Client: Which surface of the target does the binder cover?

Consultant: A mostly helical face of a bacterial ferritin, with hydrophobic side chains flanked by charged ones. The binder lays two helices across it.

Client: These are the sequences.

Target: MPITQAESTKSLSREVKDRSRAYESLIEEIEAIEWYDQRADVCTNDELKKVLVHNMNEEIEHATMLFEWLRRNVDVLDENMKKYLFTKKSIVEIEEEDGECSCEGQGSLGLGDLK

Starting binder: HHHHHHMSPEAKRRRRHALYRELLQLAAQFVSLLEQLDAARAEENPDQARIAELKEQIKEVLVRMIRVMRALEDLANQ

Computed backbone of the complex, before any changes:
């Protein structure tokens, strides 16, 4: 049990720290997307512009990888990304179904009980 | 009124820049809420009402980010 508890305690601390690293990295990747987009826009040399756009696309890929890792490791993200991503339905329709039991399209039914 | 479906190349670039800037601002808010959720869950006596509020705010920001990403795709297809 001591080794198991020590590993569990270290795992919990490492998990929180790893999520924090992912949060910080995600912001950095999205920041880089904006920087490359701005630089590519004002760049007058065509070959350099292509390099800047390529680098921007790599940062988009990196941000996407971080979003998926976060989806796998944060329950609220997993729940909502599975609900809203990869669907043909309107985002508004999905949100309305989640907010009511999607029984019948009755007008102001959300009343009746206190939230 | 002059616009319609086809923006000039310059207008497209300005719209794209604005959308990326908005995405960054939303991502910063998103990360802040995720950090707050981690902190709220780590408290000795977690406030479940606060946690539920944070989850709802995280959902709202995520939906807004998806809308921005869709707008970027729509712009690229013009």
């Amino acid at each position: 049990m001591p080794i198991t508890q020590a590993e569990s305690t270290k795992s919990l601390s490492r998990e929180v720290k790893d999520r924090s690293r992912a949060y910080e990295s995600l912001i950095e990747e999205i920041e880089a997307i904006e920087w490359y987009d701005q630089r590519a826009d004002v760049c007058t040399n065509d070959e350099l512009k292509k390099v800047l756009v390529h680098n921007m696309n790599e940062e988009i890929e990196h941000a996407t990888m971080l979003f998926e890792w976060l989806r796998r490791n944060v329950d609220v993200l997993d729940e909502n990304m599975k609900k809203y991503l990869f669907t043909k339905k309107s985002i508004v329709e999905i949100e309305e179904e989640d907010g009511e039991c999607s029984c019948e399209g009755q007008g102001s039914l959300g009343l009746g009980d206190l939230k | 009124h002059h616009h319609h479906h086809h923006m000039s190349p310059e207008a497209k670039r300005r719209r794209r820049h604005a959308l990326y800037r908005e995405l960054l601002q939303l991502a910063a808010q998103f990360v802040s809420l995720l950090e707050q959720l981690d902190a709220a869950r780590a408290e000795e006596n977690p406030d479940q009402a606060r946690i539920a509020e944070l989850k709802e705010q995280i959902k709202e920001v995520l939906v807004r980010m998806i809308r921005v990403m869709r707008a970027l795709e729509d712009l690229a297809n013009q």

Consultant: All structures and outcomes here are computed, with no experimental confirmation. Each trial alters the parent sequence, meaning the best binder so far.

Client: Does changing Arg21 to Tyr and Leu34 to Gly, both in the first helix, weaken the binder?

Consultant: Yes, it is predicted to be weaker. Arg21 forms a salt bridge with the target's Glu34, and Leu34 rests against the target's Tyr23 and Leu77. The variant has no reliable pose. Tyrosine lacks the charge and glycine the side chain, so either could be responsible.

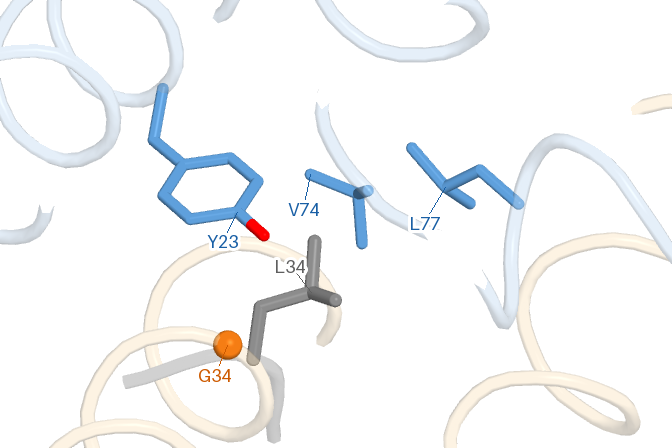
Leu34 to Gly beside target Tyr23, Val74 and Leu77, with the old side chain gray, the new one orange and target residues blue. Here and below, any dashes link polar atoms that lie close in one sampled model; some don't hold up in repeat predictions, and the text doesn't count them.

Client: How does Glu35 to Arg affect the favourability of binding?

Consultant: It rises sharply in the prediction. Glu35, in the first helix, only leans on the target's Tyr23. Arginine keeps that contact and adds a hydrogen bond to target Ser20 and a salt bridge to Glu24, so a long, positive side chain seems to suit this acidic spot. Binder Arg67 also gains contact with target Ile91. This becomes the parent sequence.

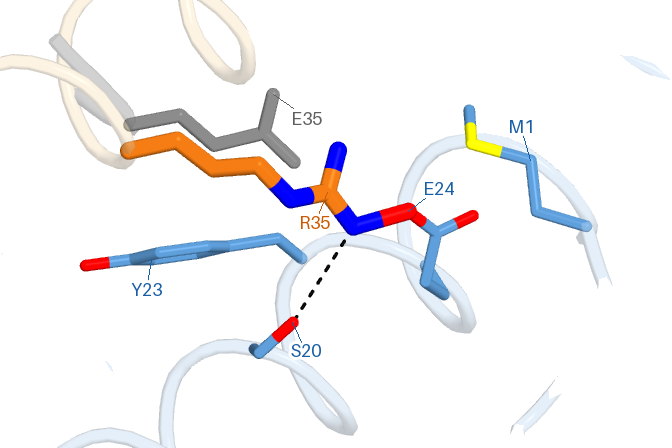
Glu35 to Arg with target Ser20, Tyr23 and Glu24.

Client: Does Arg35 to Glu, with Leu62 to Tyr in the second helix, cost us binding?

Consultant: Yes, much of the predicted binding is lost. Glutamate gives up the bonds to target Ser20 and Glu24. Tyr62 keeps leucine's contacts with target Asn80 and Met81 and reaches Leu77, which binder Leu34 no longer touches. Undoing the arginine could explain the loss, leaving tyrosine's own effect unclear.

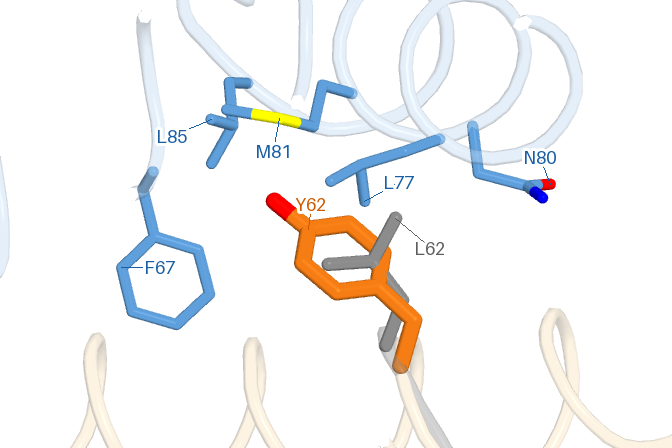
Leu62 to Tyr with target Leu77, Asn80 and Met81.

Client: Which binds more strongly, the parent sequence or Tyr20 to Phe with Arg35 to Ala?

Consultant: The parent sequence, by a wide predicted margin. Tyr20, in the first helix, lies against target Ile33, Glu34 and Asp37. The variant loses both its hydroxyl and Arg35's polar reach, and finds no dependable placement. The effects can't be separated.

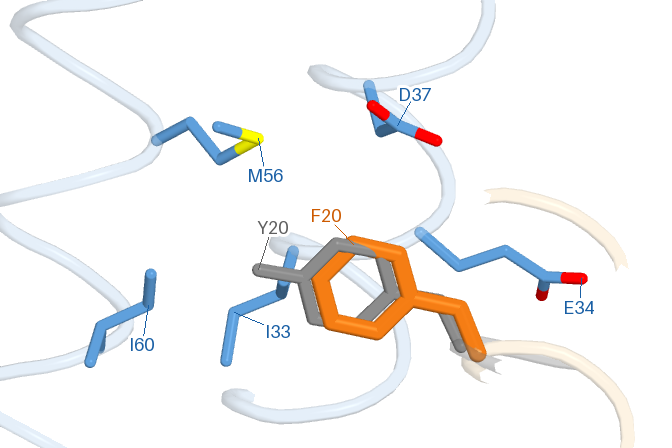
Tyr20 to Phe, laid onto the earlier design's pose, with target Ile33, Glu34 and Asp37.

Client: Is the binder weaker with Phe30 to Ile and Asp38 to Ala?

Consultant: Yes, far weaker as modelled. In the first helix, Phe30 nestles against target Leu26 and Leu77, while Asp38 touches Val16, pairs with Arg19 and hydrogen-bonds to Tyr23. No convincing pose remains, perhaps through losing the ring, the carboxylate or both.

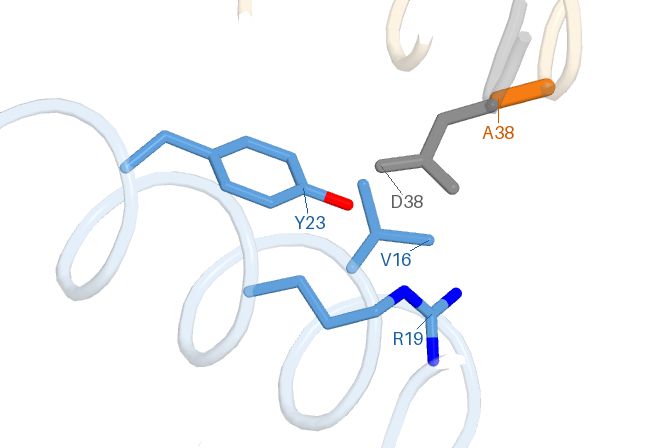
Asp38 to Ala with target Val16, Arg19 and Tyr23.

Client: What do Leu34 to Ile and Lys55 to Tyr do to binding?

Consultant: Predicted binding drops steeply. Isoleucine branches closer to the backbone, which may spoil the fit against target Tyr23 and Leu77. Tyrosine puts a bulky ring where Lys55, in the second helix, meets target Val76. With the pose uncertain, neither can be singled out.

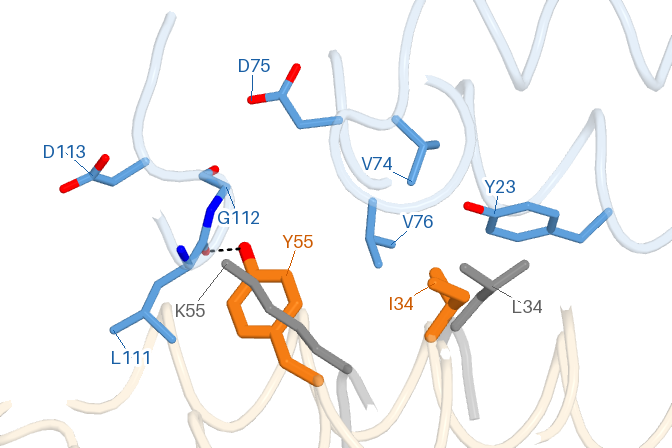
Lys55 to Tyr and Leu34 to Ile with target Tyr23, Asp75 and Val76.

Client: Does Asp38 to Glu cost anything?

Consultant: Yes, a great deal of computed binding, and the pose becomes unreliable. The charge is unchanged, so I infer that aspartate's shorter reach is what positions it between target Arg19 and Tyr23.

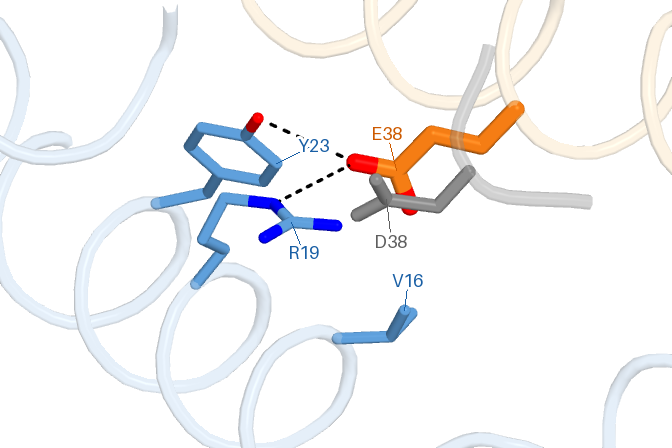
Asp38 to Glu with target Val16, Arg19 and Tyr23.

Client: How does Leu23 to His rank against the parent sequence?

Consultant: The parent sequence is predicted to bind far more strongly. Leu23, in the first helix, touches the target's Ile30. A polar ring probably suits that hydrophobic neighbour poorly, and the variant has no settled position.

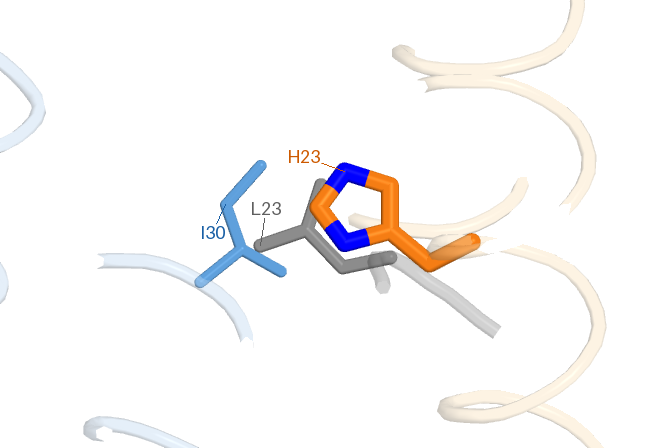
Leu23 to His with target Ile30.

Client: Would Leu23 to Val with Val31 to Phe make a weaker binder?

Consultant: Yes, a much weaker one in the prediction, without a trustworthy pose. Valine may fall short of target Ile30. Phenylalanine may crowd target Tyr23 and Ile27, where Val31 sits one helical turn before Leu34. Either could account for it.

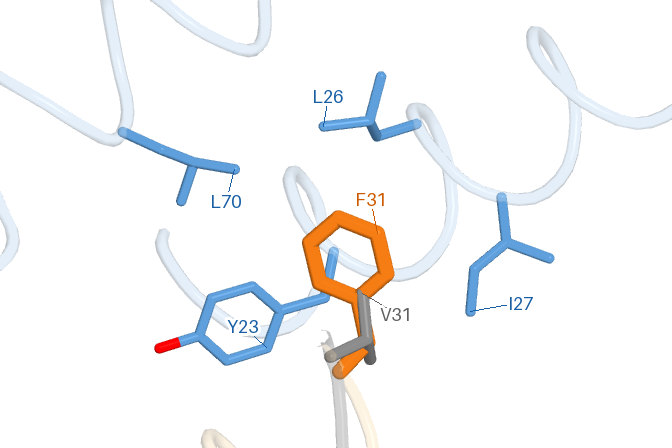
Val31 to Phe with target Tyr23, Leu26 and Ile27.

Client: How is binding affected by Leu23 to Ala?

Consultant: It is predicted to fall heavily, with no clear docking. Alanine is nonpolar but small. Taken with histidine and valine, this suggests that the contact with target Ile30 needs leucine's size as well as its hydrophobicity.

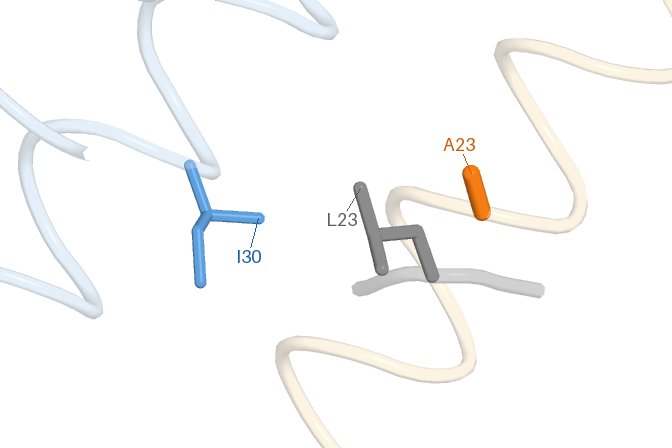
Leu23 to Ala with target Ile30.

Client: Do we lose binding with Leu34 to Glu?

Consultant: Yes, the modelled loss is large and the pose is in doubt. Burying a charge against target Tyr23 and Leu77 is likely costly. The paired glycine and isoleucine trials also fit a preference for leucine here.

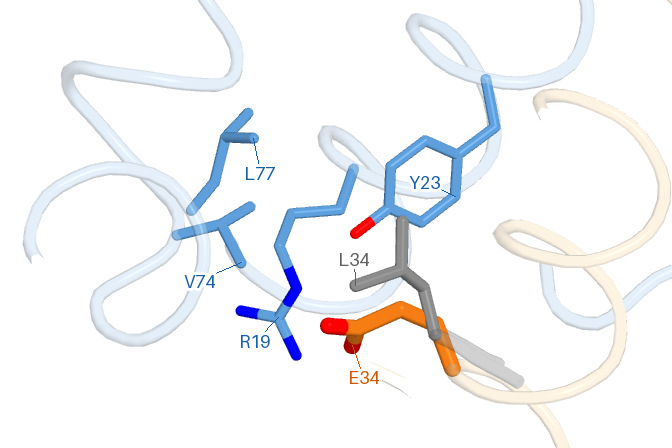
Leu34 to Glu with target Arg19, Tyr23 and Leu77.

Client: Which is stronger, His17 to Asn or the parent sequence?

Consultant: The parent sequence, by far, as computed. His17, in the first helix, hydrogen-bonds to target Asp37 and rests on Asp41. Asparagine only grazes target Glu34, Asp37 and Gln38, apparently too short to replace the ring.

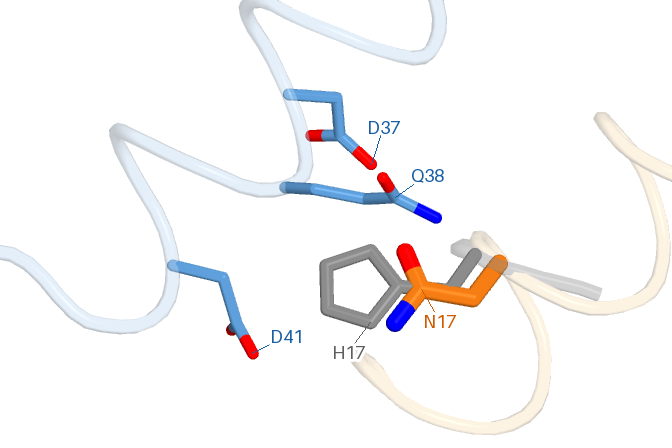
His17 to Asn with target Asp37, Gln38 and Asp41.

Client: Does Ile66 to Ala weaken the binder?

Consultant: Yes, the predicted weakening is severe. Ile66, in the second helix, presses against target Leu85. Alanine probably leaves that hydrophobic patch uncovered, and no credible pose emerges.

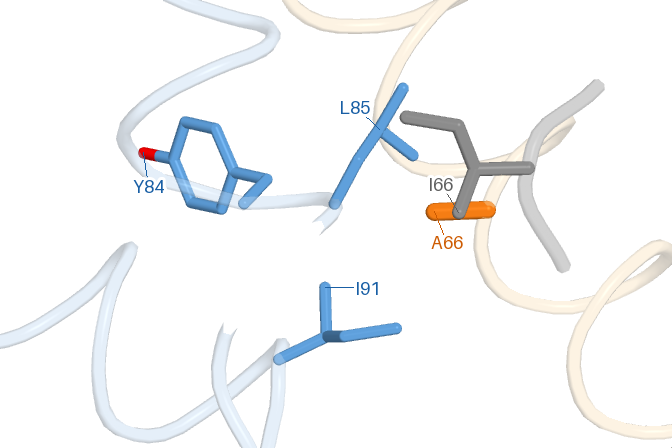
Ile66 to Ala with target Tyr84, Leu85 and Ile91.

Client: What happens to the favourability of binding with Arg13 to Glu?

Consultant: It is essentially unaffected in the prediction. Arg13 forms a salt bridge with target Asp41, and glutamate keeps the contact while bringing a like charge close. Exposure to water, early in the first helix, may soften the repulsion. The parent sequence stays.

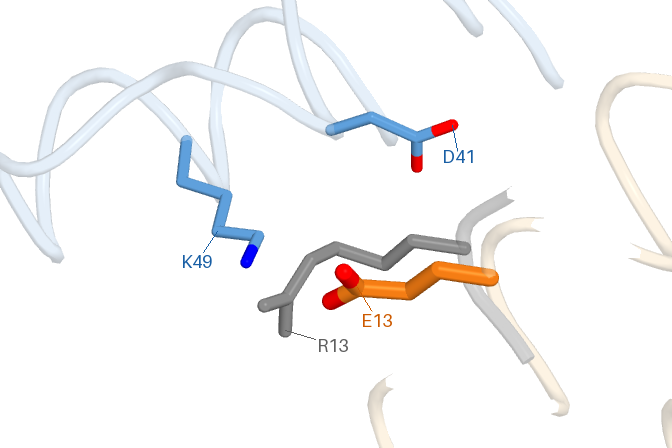
Arg13 to Glu with target Asp41 and Lys49.

Client: Is there a cost to Lys59 to Tyr?

Consultant: Yes, a large predicted one. Lys59, in the second helix, lies along target Asn80. A rigid, neutral ring may fit worse than a flexible, charged chain, but without a firm pose the cause is unclear.

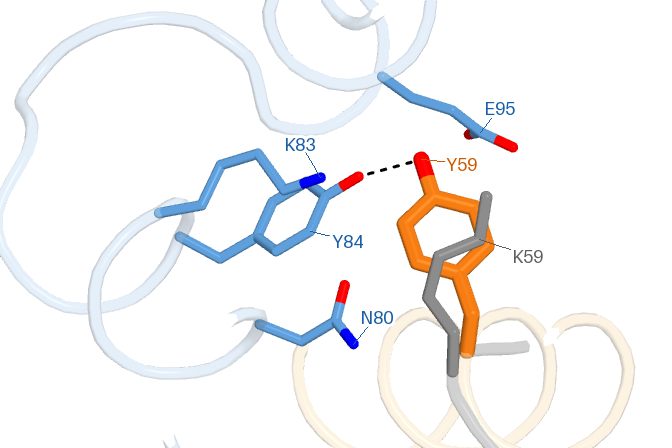
Lys59 to Tyr with target Asn80, Lys83 and Tyr84.

Client: How does Arg67 to Ala compare with the parent sequence?

Consultant: The variant is predicted to be stronger. Arg67, in the second helix, rests on target Ile91, which alanine hardly reaches, and binder Arg35 loses its hydrogen bond to target Ser20. The contacts don't explain the gain. Ala67 joins Arg35 in the parent sequence.

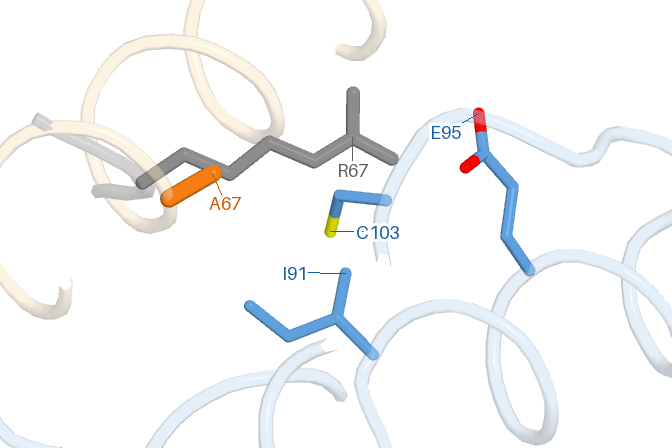
Arg67 to Ala with target Ile91 and Glu95.

Client: Is Arg16 to Lys a weaker binder?

Consultant: Not weaker, just about equivalent as modelled. From the first helix, lysine keeps arginine's salt bridges to target Asp37 and Asp41, although binder Arg13 loses its own to Asp41. Either positive side chain seems to serve, and the parent sequence keeps Arg16.

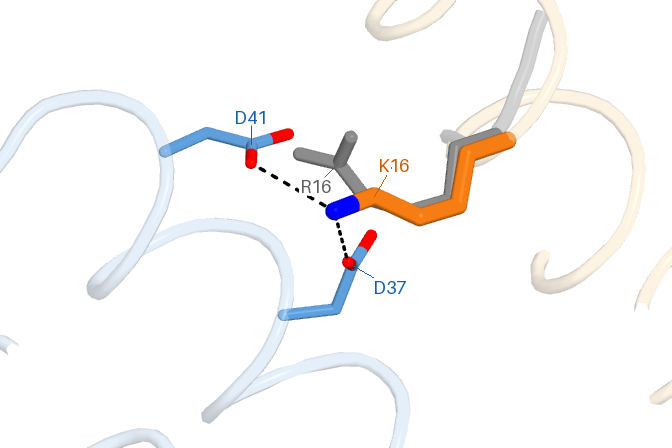
Arg16 to Lys with target Asp37 and Asp41.

Client: How do Glu22 to Gln and Ala28 to Lys, in the first helix, affect binding?

Consultant: Predicted binding goes up. Position 22 has no lasting target contact either way. Ala28 brushes target Ile27, and lysine also brushes Glu31, while binder Arg35 regains its bond to target Ser20. A more positive binder may suit this acidic face, but neither substitution can be credited alone. Both enter the parent sequence.

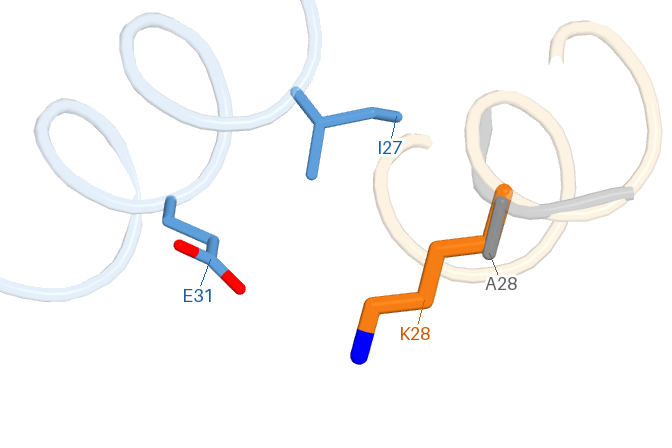
Ala28 to Lys with target Ile27 and Glu31.

Client: Do Lys55 to Asn and Ile66 to Ser cost us binding?

Consultant: Yes, predicted binding falls a long way. Lys55 here forms a salt bridge with target Asp75 and touches Val76, whereas asparagine holds neither. Ile66 covers target Leu85 and Ile91, while serine only skims Tyr84 and Leu85. The binder shifts, and its Arg13, Arg16 and His17 lose packing contacts. Serine's small size echoes the alanine result, but both substitutions may contribute.

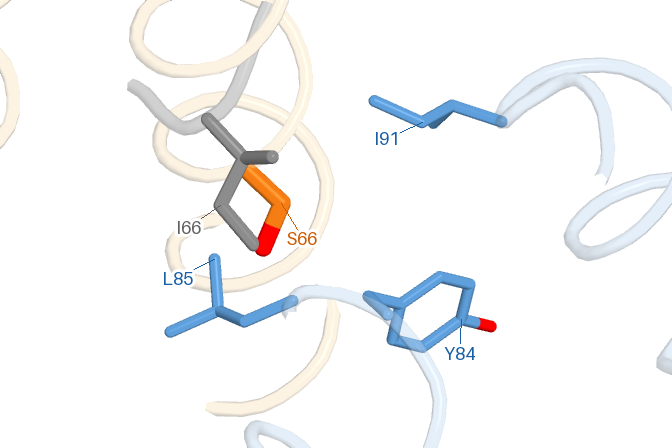
Ile66 to Ser with target Tyr84, Leu85 and Ile91.

Client: Which design is best overall?

Consultant: The one carrying Glu35 to Arg, Arg67 to Ala, Glu22 to Gln and Ala28 to Lys. It is predicted to bind far better than the start, with a confidently modelled interface.

Its sequence is: HHHHHHMSPEAKRRRRHALYRQLLQLAKQFVSLLRQLDAARAEENPDQARIAELKEQIKEVLVRMIAVMRALEDLANQ

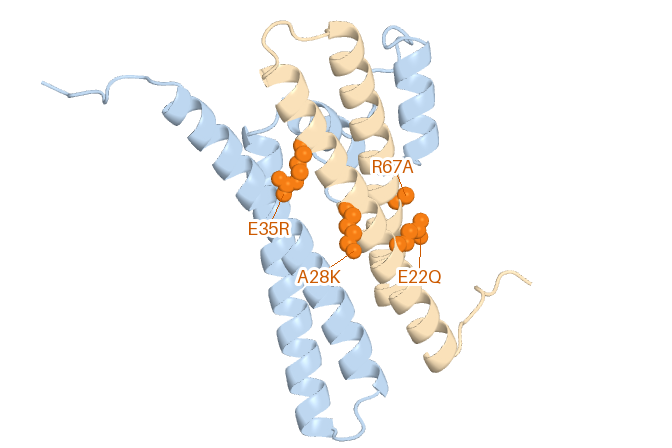
The final complex, with the target pale blue, the binder pale orange and side chains that differ from the start as orange spheres.

Client: What does this target want from a binder?

Consultant: The predictions favor a closely fitted hydrophobic centre: binder Leu23 on target Ile30, Leu34 on target Tyr23 and Leu77, and Ile66 on target Leu85 and Ile91. Binder Tyr20, Phe30, Val31, Lys55 and Leu62 also line the interface, though they are only changed in pairs.

Around that centre, they favor polar side chains with the proper reach: binder Arg35 for target Ser20 and Glu24, Asp38 for target Arg19 and Tyr23, and His17 for target Asp37. On the binder, they also prefer lysine to tyrosine at 59, alanine to arginine at 67, and Gln22 and Lys28 together, while position 13 tolerates charge reversal and 16 accepts lysine.

They argue against shrinking the hydrophobic residues at 23 and 66, putting polar or charged groups at 23 or 34, shortening His17, or lengthening Asp38 even with its charge preserved.